How does a small protein grip a surface made largely of loops, where acidic, basic and oily side chains lie close together? Each polar group it covers gives up water and needs something in return. That is the problem posed by this site on AmpD, a 1,6-anhydro-N-acetylmuramyl-L-alanine amidase.

Target sequence: MLAKQGVAPKNTHWAIDQDGWCAGATQLPSPNYGVRPAASEISLIVLHNISLPAGQFGGGYIQDLFLNRLNCDLHPSFNDLRELKVSAHFLILRDGSLLQCVSTLARAWHAGVSAFEGRSGCNDFSIGIELEGSDEIAFEAQQYQTLAALCRALLQRFAIQHIVGHNEIAPGRKTDPGPCFDWQHLQTLLQD

Starting minibinder, 63 residues: MTVAEMVRVVRELGGDVSEDNDEGRVAERAEEALRAAGYPSAEAVPDPVRREQLRAIYRLARR

In silico complex, binder last:
């Protein structure tokens, strides 16, 4: 239909379905998840940055890590990742593409040892969003657009009380999403 | 490293950690228990076999 190609709405509805999967995401299911505690609310979004190798993008290695299929012989820096079992709920690539690796209803393994407002074990009650990026490089405009759309969908689906950085729940241990993440820009986008 | 191995190592070093089907939660709890038992890092353990076991646990718990 030419109208859809030429004048189609720019905003896709990013609804989270009853099984916890975002309609706008490419599903890439990870085996690295568990069951959230009974009656656990989902009240926190945690933002991360990730790049593999560090500062390099587009290799598909983050997906390989989350799916336990990373060939660690491909780069010397991957040697410390052998046997690592981690995941996030969502991964936003440099081009703004959204991947989902874990149902929002399930416990992803993104936070590690953590606490927020006196409550430990942030994986139990949070959603982890990885932005392909680093502490040294600005995030792309399309990454902020995708992040804002995703956060709106999560805020509509769950009683999210805070959106924080990994550095805020694991201070001194983690620095991400890092000094290049523009929190004011995200806040402005979410106010629309 | 398996959940059973993590639980065993923690208990042998004087800590306590509950078994759980969530490997990530067990790893997080194992690190917490080992720190509480006096092992803030793998380097706190003189035995090299134990040291490597703690390094594996701490690697799993940190990500």
């Amino acid at each position: 239909m030419l109208a859809k190609q030429g004048v189609a709405p720019k905003n896709t509805h990013w609804a989270i379905d009853q099984d916890g999967w975002c309609a706008g995401a490419t599903q890439l299911p990870s085996p690295n998840y568990g069951v959230r505690p009974a009656a656990s609310e989902i009240s926190l979004i945690v933002l991360h940055n990730i790049s593999l190798p560090a500062g390099q993008f587009g290799g598909g290695y983050i997906q390989d890590l989350f799916l336990n299929r990373l060939n660690c012989d491909l780069h010397p820096s991957f040697n410390d990742l052998r046997e690592l079992k981690v995941s996030a709920h969502f991964l936003i690539l440099r081009d703004g593409s959204l991947l989902q690796c874990v149902s929002t209803l399930a416990r992803a393994w993104h936070a590690g040892v953590s606490a927020f407002e006196g409550r430990s074990g942030c994986n139990d009650f949070s959603i982890g969003i990885e932005l392909e990026g680093s502490d040294e490089i600005a995030f792309e405009a399309q990454q902020y657009q995708t992040l804002a759309a995703l956060c709106r969908a999560l805020l509509q689906r769950f009683a999210i009380q805070h959106i924080v950085g990994h550095n805020e729940i694991a201070p001194g241990r983690k620095t991400d999403p890092g000094p290049c993440f523009d929190w004011q820009h995200l806040q402005t986008l979410l106010q629309d | 490293m398996t959940v059973a191995e993590m639980v065993r190592v923690v208990r042998e070093l004087g800590g306590d950690v509950s078994e759980d089907n969530d490997e990530g939660r067990v790893a997080e709890r194992a690190e917490e228990a080992l720190r509480a038992a006096g092992y803030p890092s793998a380097e706190a353990v003189p035995d090299p076999v134990r040291r490597e076991q703690l390094r594996a646990i701490y690697r799993l718990a940190r990500r």

All structures and outcomes here are computed rather than measured, so real binding may differ. Each candidate is compared with the best design so far, called the reference, and every swap is in the binder.

Q: Would swapping arginine 63 to tryptophan make predicted binding better or worse?

A: Better, and this becomes the reference. At the binder's tip, arginine lies against the target's Leu84 and Val86, near the like charge of Lys174. Tryptophan keeps both hydrophobic partners and adds target Ile50, Leu65 and His110. A broad, neutral ring probably suits this mostly oily pocket.

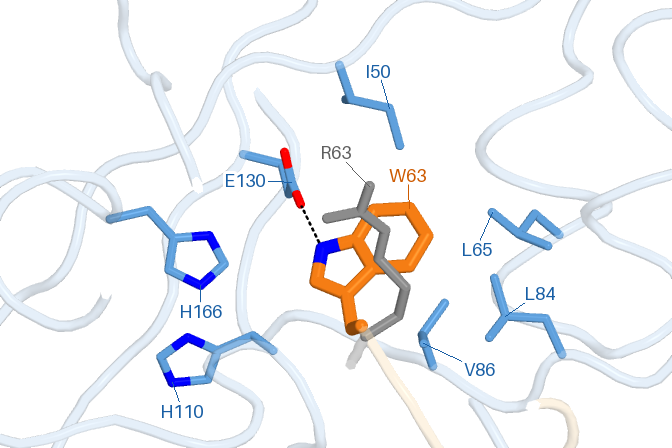
Arginine 63 (gray) to tryptophan (orange), with target residues including Ile50, Leu65, Leu84, Val86 and His110 in blue. Only one of the repeated predictions is pictured each time, with dashes for its possible hydrogen bonds; some don't hold up in repeat predictions, and the text doesn't count them.

Q: Which way does glycine 24 to methionine shift predicted affinity?

A: Upward, and the swap is kept. In helix 2, glycine only grazes target Arg107 and Trp109. Methionine lays a flexible, nonpolar side chain against Trp109, plausibly covering ring surface that glycine cannot reach.

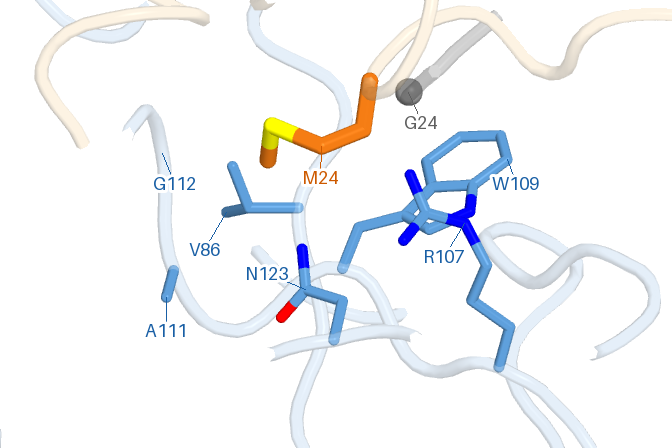
Glycine 24 to methionine, beside target Arg107 and Trp109.

Q: What is the expected binding consequence of leucine 60 to lysine?

A: Reduced binding, so leucine stays. This helix 3 residue rests on target Leu84, whereas lysine hydrogen-bonds to the backbone of target Glu83. Binder Arg59 also loses its bond to target Asp80. An oily contact seems worth more here than the polar replacement.

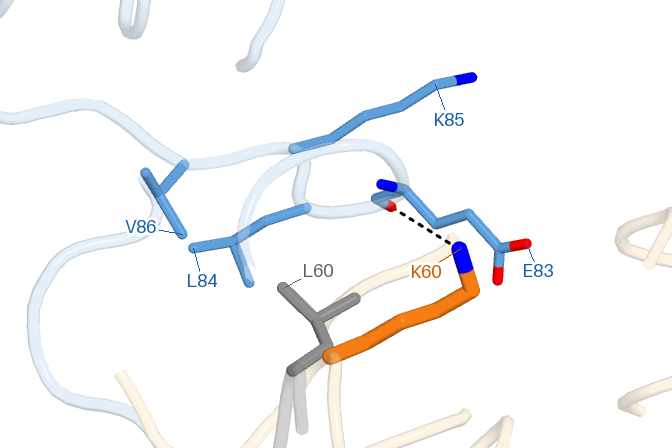
Leucine 60 to lysine, near target Glu83 and Leu84.

Q: Would a candidate with methionine 24 to glycine, alanine 56 to arginine and leucine 60 to lysine bind better or worse?

A: Far worse than the reference, the prediction says. Positions 24 and 60 lose their close fit with target Trp109 and Leu84, while the new Arg56 merely brushes target Glu83. Giving up both hydrophobic contacts is the likely cost.

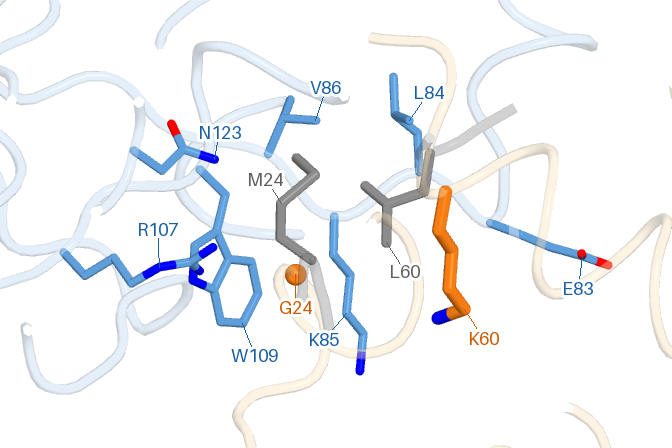
Methionine 24 to glycine and leucine 60 to lysine, with target Leu84 and Trp109.

Q: Where does modelled affinity go with methionine 24 to lysine, arginine 25 to tryptophan and tryptophan 63 to aspartate?

A: Steeply downward. The binder docks differently, with Lys24 taking over the salt bridge to target Asp124 and Trp25 meeting target Lys85 and Trp109. Asp63 has none of the pocket contacts, as might be expected of a small, charged group, though the blame cannot be divided.

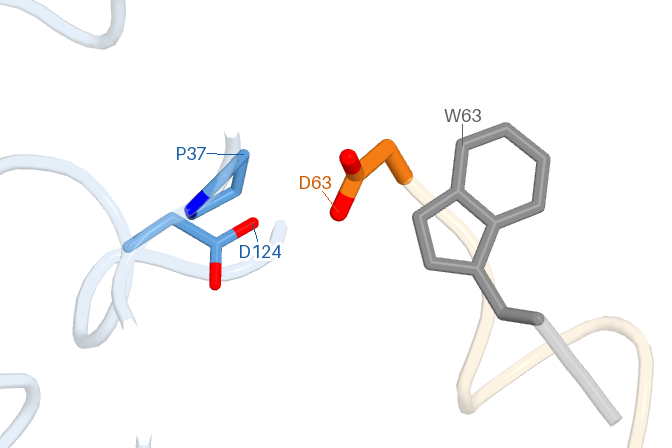
Tryptophan 63 to aspartate, with the old binder laid onto the new pose, near target Pro37 and Asp124.

Q: What do glutamate 31 to alanine, alanine 56 to arginine and arginine 62 to aspartate mean for binding?

A: Greatly enhanced predicted binding, and all three enter the reference. At the end of helix 3, Arg62 holds a positive charge beside target Arg173; aspartate turns that into a salt bridge. Binder Arg59 also gains a bridge to target Asp80. Ala31 gives up a contact with target Val113, and Arg56 has no lasting partner. The charge reversal looks the likeliest cause, but this candidate does not isolate it.

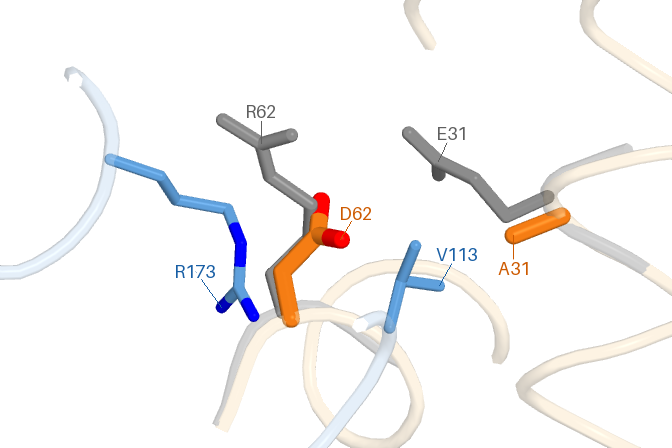
Arginine 62 to aspartate and glutamate 31 to alanine, with target Val113 and Arg173.

Q: Would methionine 24 to glycine, glutamate 32 to arginine and tryptophan 63 to arginine improve or weaken predicted binding?

A: Weaken it greatly. The binder cannot be placed reliably, so its new contacts are unknown. Glu32 only skims target Val113 in the reference, which makes the loss of Met24 and Trp63 the more plausible explanation.

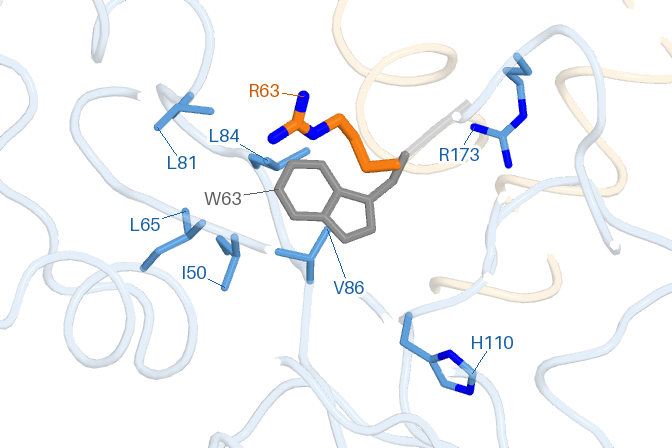
Tryptophan 63 to arginine, with target Ile50, Leu65, Leu84 and Val86.

Q: In which direction do glutamate 23 to aspartate, arginine 25 to isoleucine and glutamate 28 to isoleucine move affinity?

A: It likely drops a long way. The original helix 2 residues form salt bridges with target Lys85, Asp124 and Arg107, respectively. All those bridges vanish as the binder shifts, both isoleucines settling against target Val113 and Met24 leaving target Trp109. The charges may help hold the helix in register.

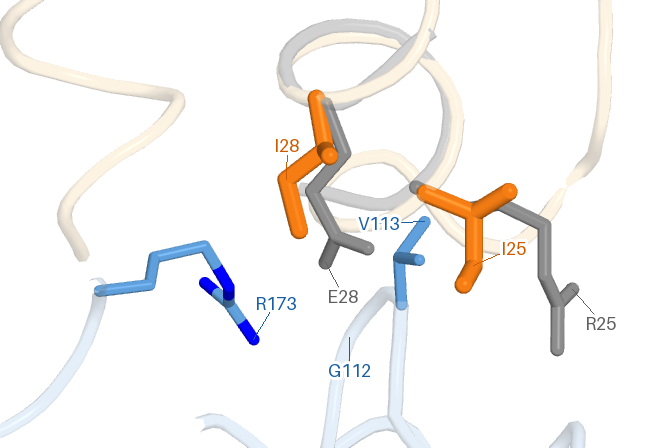
Glutamate 28 and arginine 25 to isoleucine, with the old binder laid onto the new pose, near target Gly112, Val113 and Arg173.

Q: What is the computed effect of arginine 25 to glutamate, aspartate 62 to valine and tryptophan 63 to glutamine?

A: Sharply reduced binding. No trustworthy arrangement emerges, so only the old contacts offer clues. The swaps remove the charged partners of target Asp124 and Arg173, along with the ring that occupies the pocket.

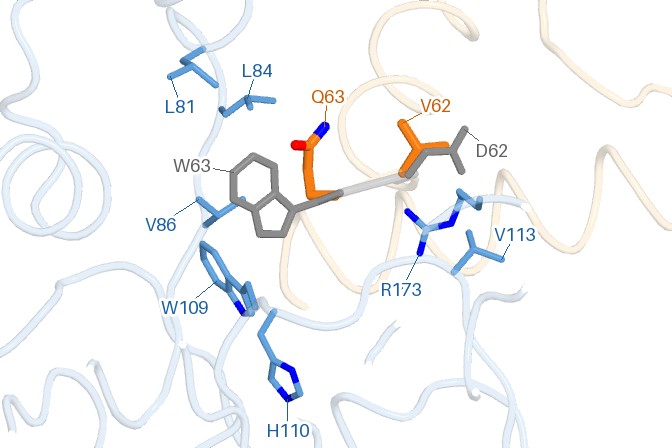
Tryptophan 63 to glutamine and aspartate 62 to valine, with target Leu84, Val86 and Arg173.

Q: Would methionine 24 to glycine, alanine 37 to leucine and leucine 54 to valine give a better or worse binder?

A: Worse than the reference, by prediction. Positions 37 and 54 have no stable target contact before or after. Glycine again loses the fit against target Trp109, and Trp63 loses a backbone bond to target Gly112. That points to position 24, although effects within the binder's fold remain possible.

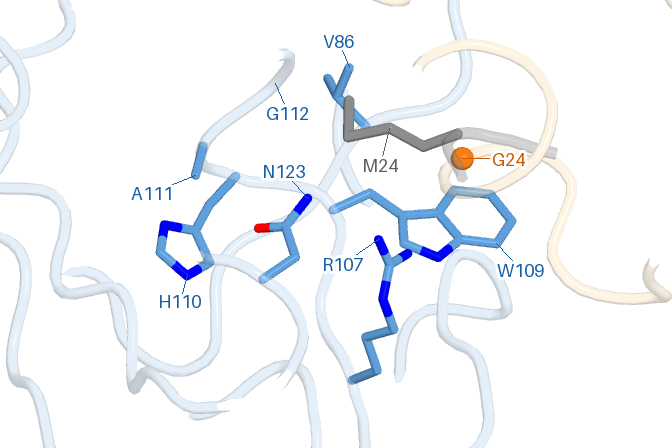
Methionine 24 to glycine, beside target Arg107, Trp109 and Gly112.

Q: Which way is affinity expected to move with glutamate 23 to glutamine, methionine 24 to glycine and tryptophan 63 to arginine?

A: Far downward. Gln23 still touches target Trp109 but lacks the charge to bridge to Lys85, and Gly24 hardly reaches the target. Of the target's pocket residues, Arg63 keeps only Val86, and it sits near positive Lys174. These losses probably add up.

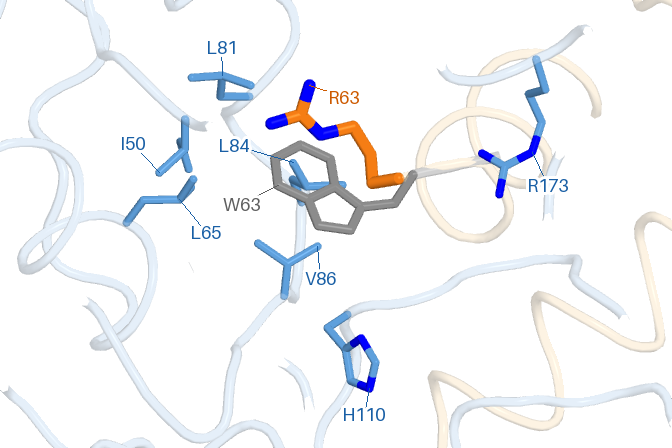
Tryptophan 63 to arginine, with target Ile50, Leu65, Val86 and His110.

Q: How does arginine 25 to glutamine affect modelled binding?

A: It reduces it. Glutamine trades the salt bridge with target Asp124 for a hydrogen bond and loses the bond to the backbone of target Val35. Arginine's reach and charge apparently outweigh the cost of lying beside target Arg107.

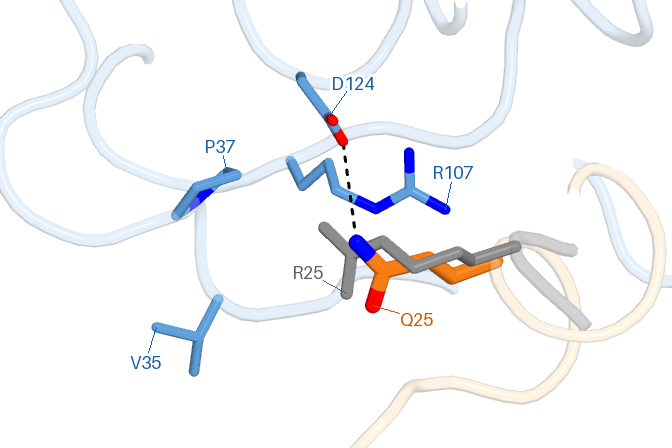
Arginine 25 to glutamine, with target Val35, Arg107 and Asp124.

Q: Would glutamate 23 to serine, arginine 55 to glutamine and tryptophan 63 to arginine bind better or worse in the model?

A: Worse. Ser23 loses target Lys85 and Trp109, while position 55 stays out of the interface. Arg63 finds a salt bridge with target Glu130 but sheds most pocket contacts, and the bridge seems insufficient to cover the combined losses.

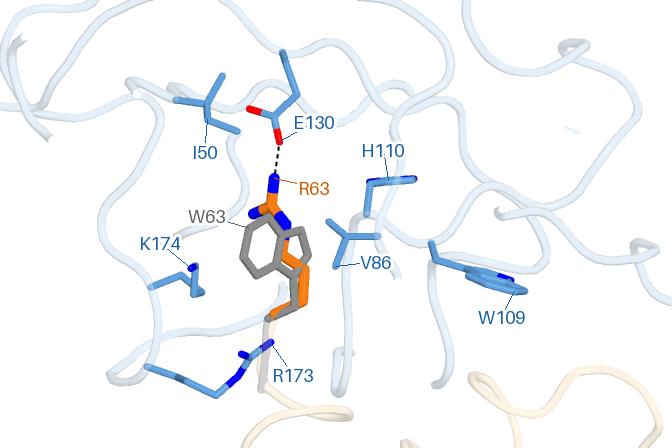
Tryptophan 63 to arginine, near target Val86, Glu130 and Lys174.

Q: In which direction does aspartate 62 to arginine shift predicted affinity?

A: Strongly downward. The backbone hydrogen bond to target Arg173 survives, but the salt bridge goes, and binder Asp22 and Glu23 lose contacts with target Trp109. This lone reversal supports Asp62 as a main source of the earlier three-swap gain.

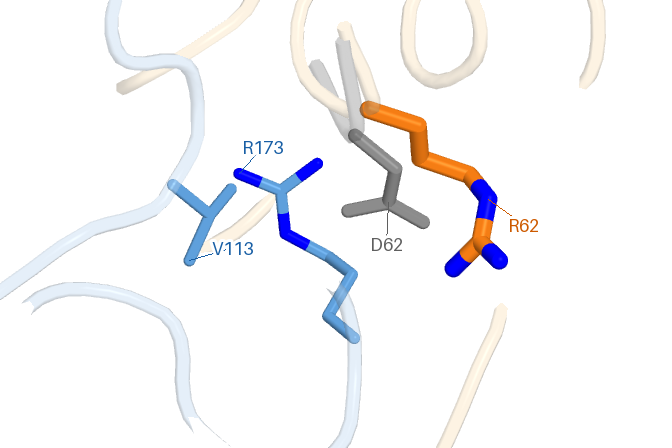
Aspartate 62 to arginine, with target Val113 and Arg173.

Q: What follows for binding from glutamate 28 to lysine, alanine 61 to glycine and aspartate 62 to leucine?

A: A large predicted reduction. The placement is too uncertain to read contacts from. The candidate removes acids that pair with target Arg107 and Arg173, and glycine may loosen the helix where its backbone bonds to target Val113.

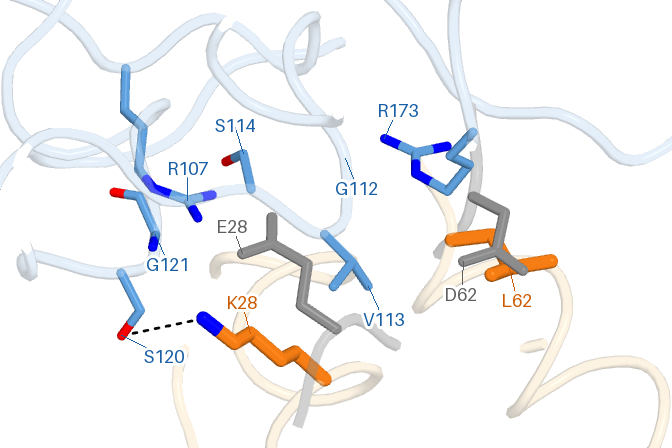
Glutamate 28 to lysine and aspartate 62 to leucine, with target Arg107, Val113 and Arg173.

Q: Would glutamate 23 to serine, aspartate 62 to glutamine and tryptophan 63 to arginine be expected to help or hurt binding?

A: Hurt it badly. Gln62 still leans on target Arg173 without pairing charges, and the bridges to target Lys85 and Asp80 disappear too. Arg63 reaches target Glu130 but lacks tryptophan's contacts with Ile50, Leu65 and Leu84. The new bridge appears a poor exchange.

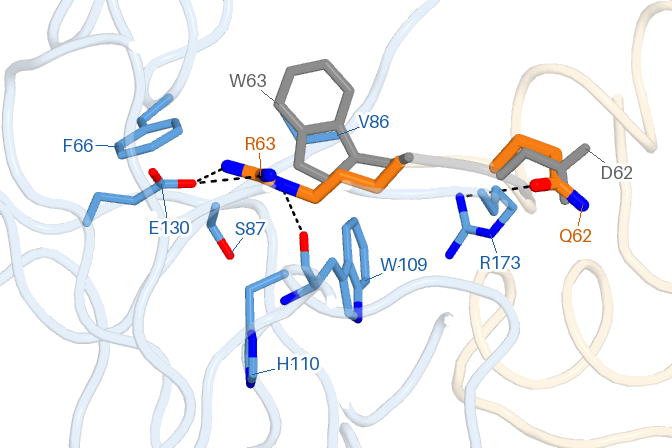
Tryptophan 63 to arginine and aspartate 62 to glutamine, with target Val86, His110, Glu130 and Arg173.

The best design overall is the sixth candidate, carrying Met24, Ala31, Arg56, Asp62 and Trp63. It is predicted to bind far better than the start, with a confidently modelled interface.

Final sequence: MTVAEMVRVVRELGGDVSEDNDEMRVAERAAEALRAAGYPSAEAVPDPVRREQLRRIYRLADW

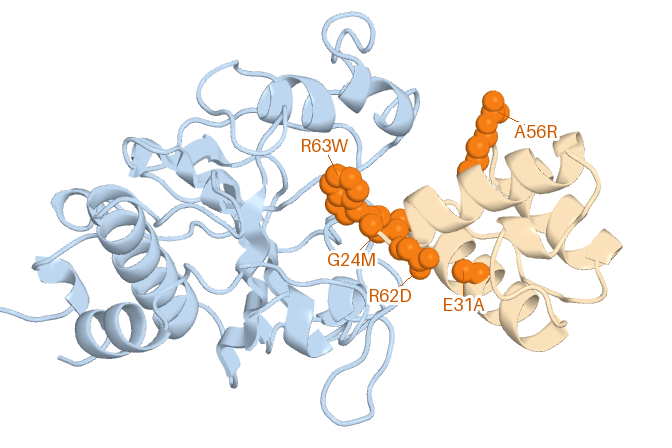
The final complex, with the target pale blue, the binder pale orange and side chains that differ from the start as orange spheres.

The predictions favor a binder that combines hydrophobic contacts with matched charges. They prefer a large aromatic at position 63 for the target pocket around Ile50, Leu65 and Val86, methionine at 24 against target Trp109, and leucine at 60 against target Leu84. An acid at 62 suits target Arg173, and arginine at 25 suits target Asp124. Glutamates at 23 and 28 pair with target Lys85 and Arg107, though they are only tested alongside other swaps. Binder Asp22 and Arg59 add bridges but are never varied.

The things to avoid, on these predictions, are charged or small polar residues at 63, glycine at 24, lysine at 60, a positive charge at 62, and stripping helix 2 of its salt bridges.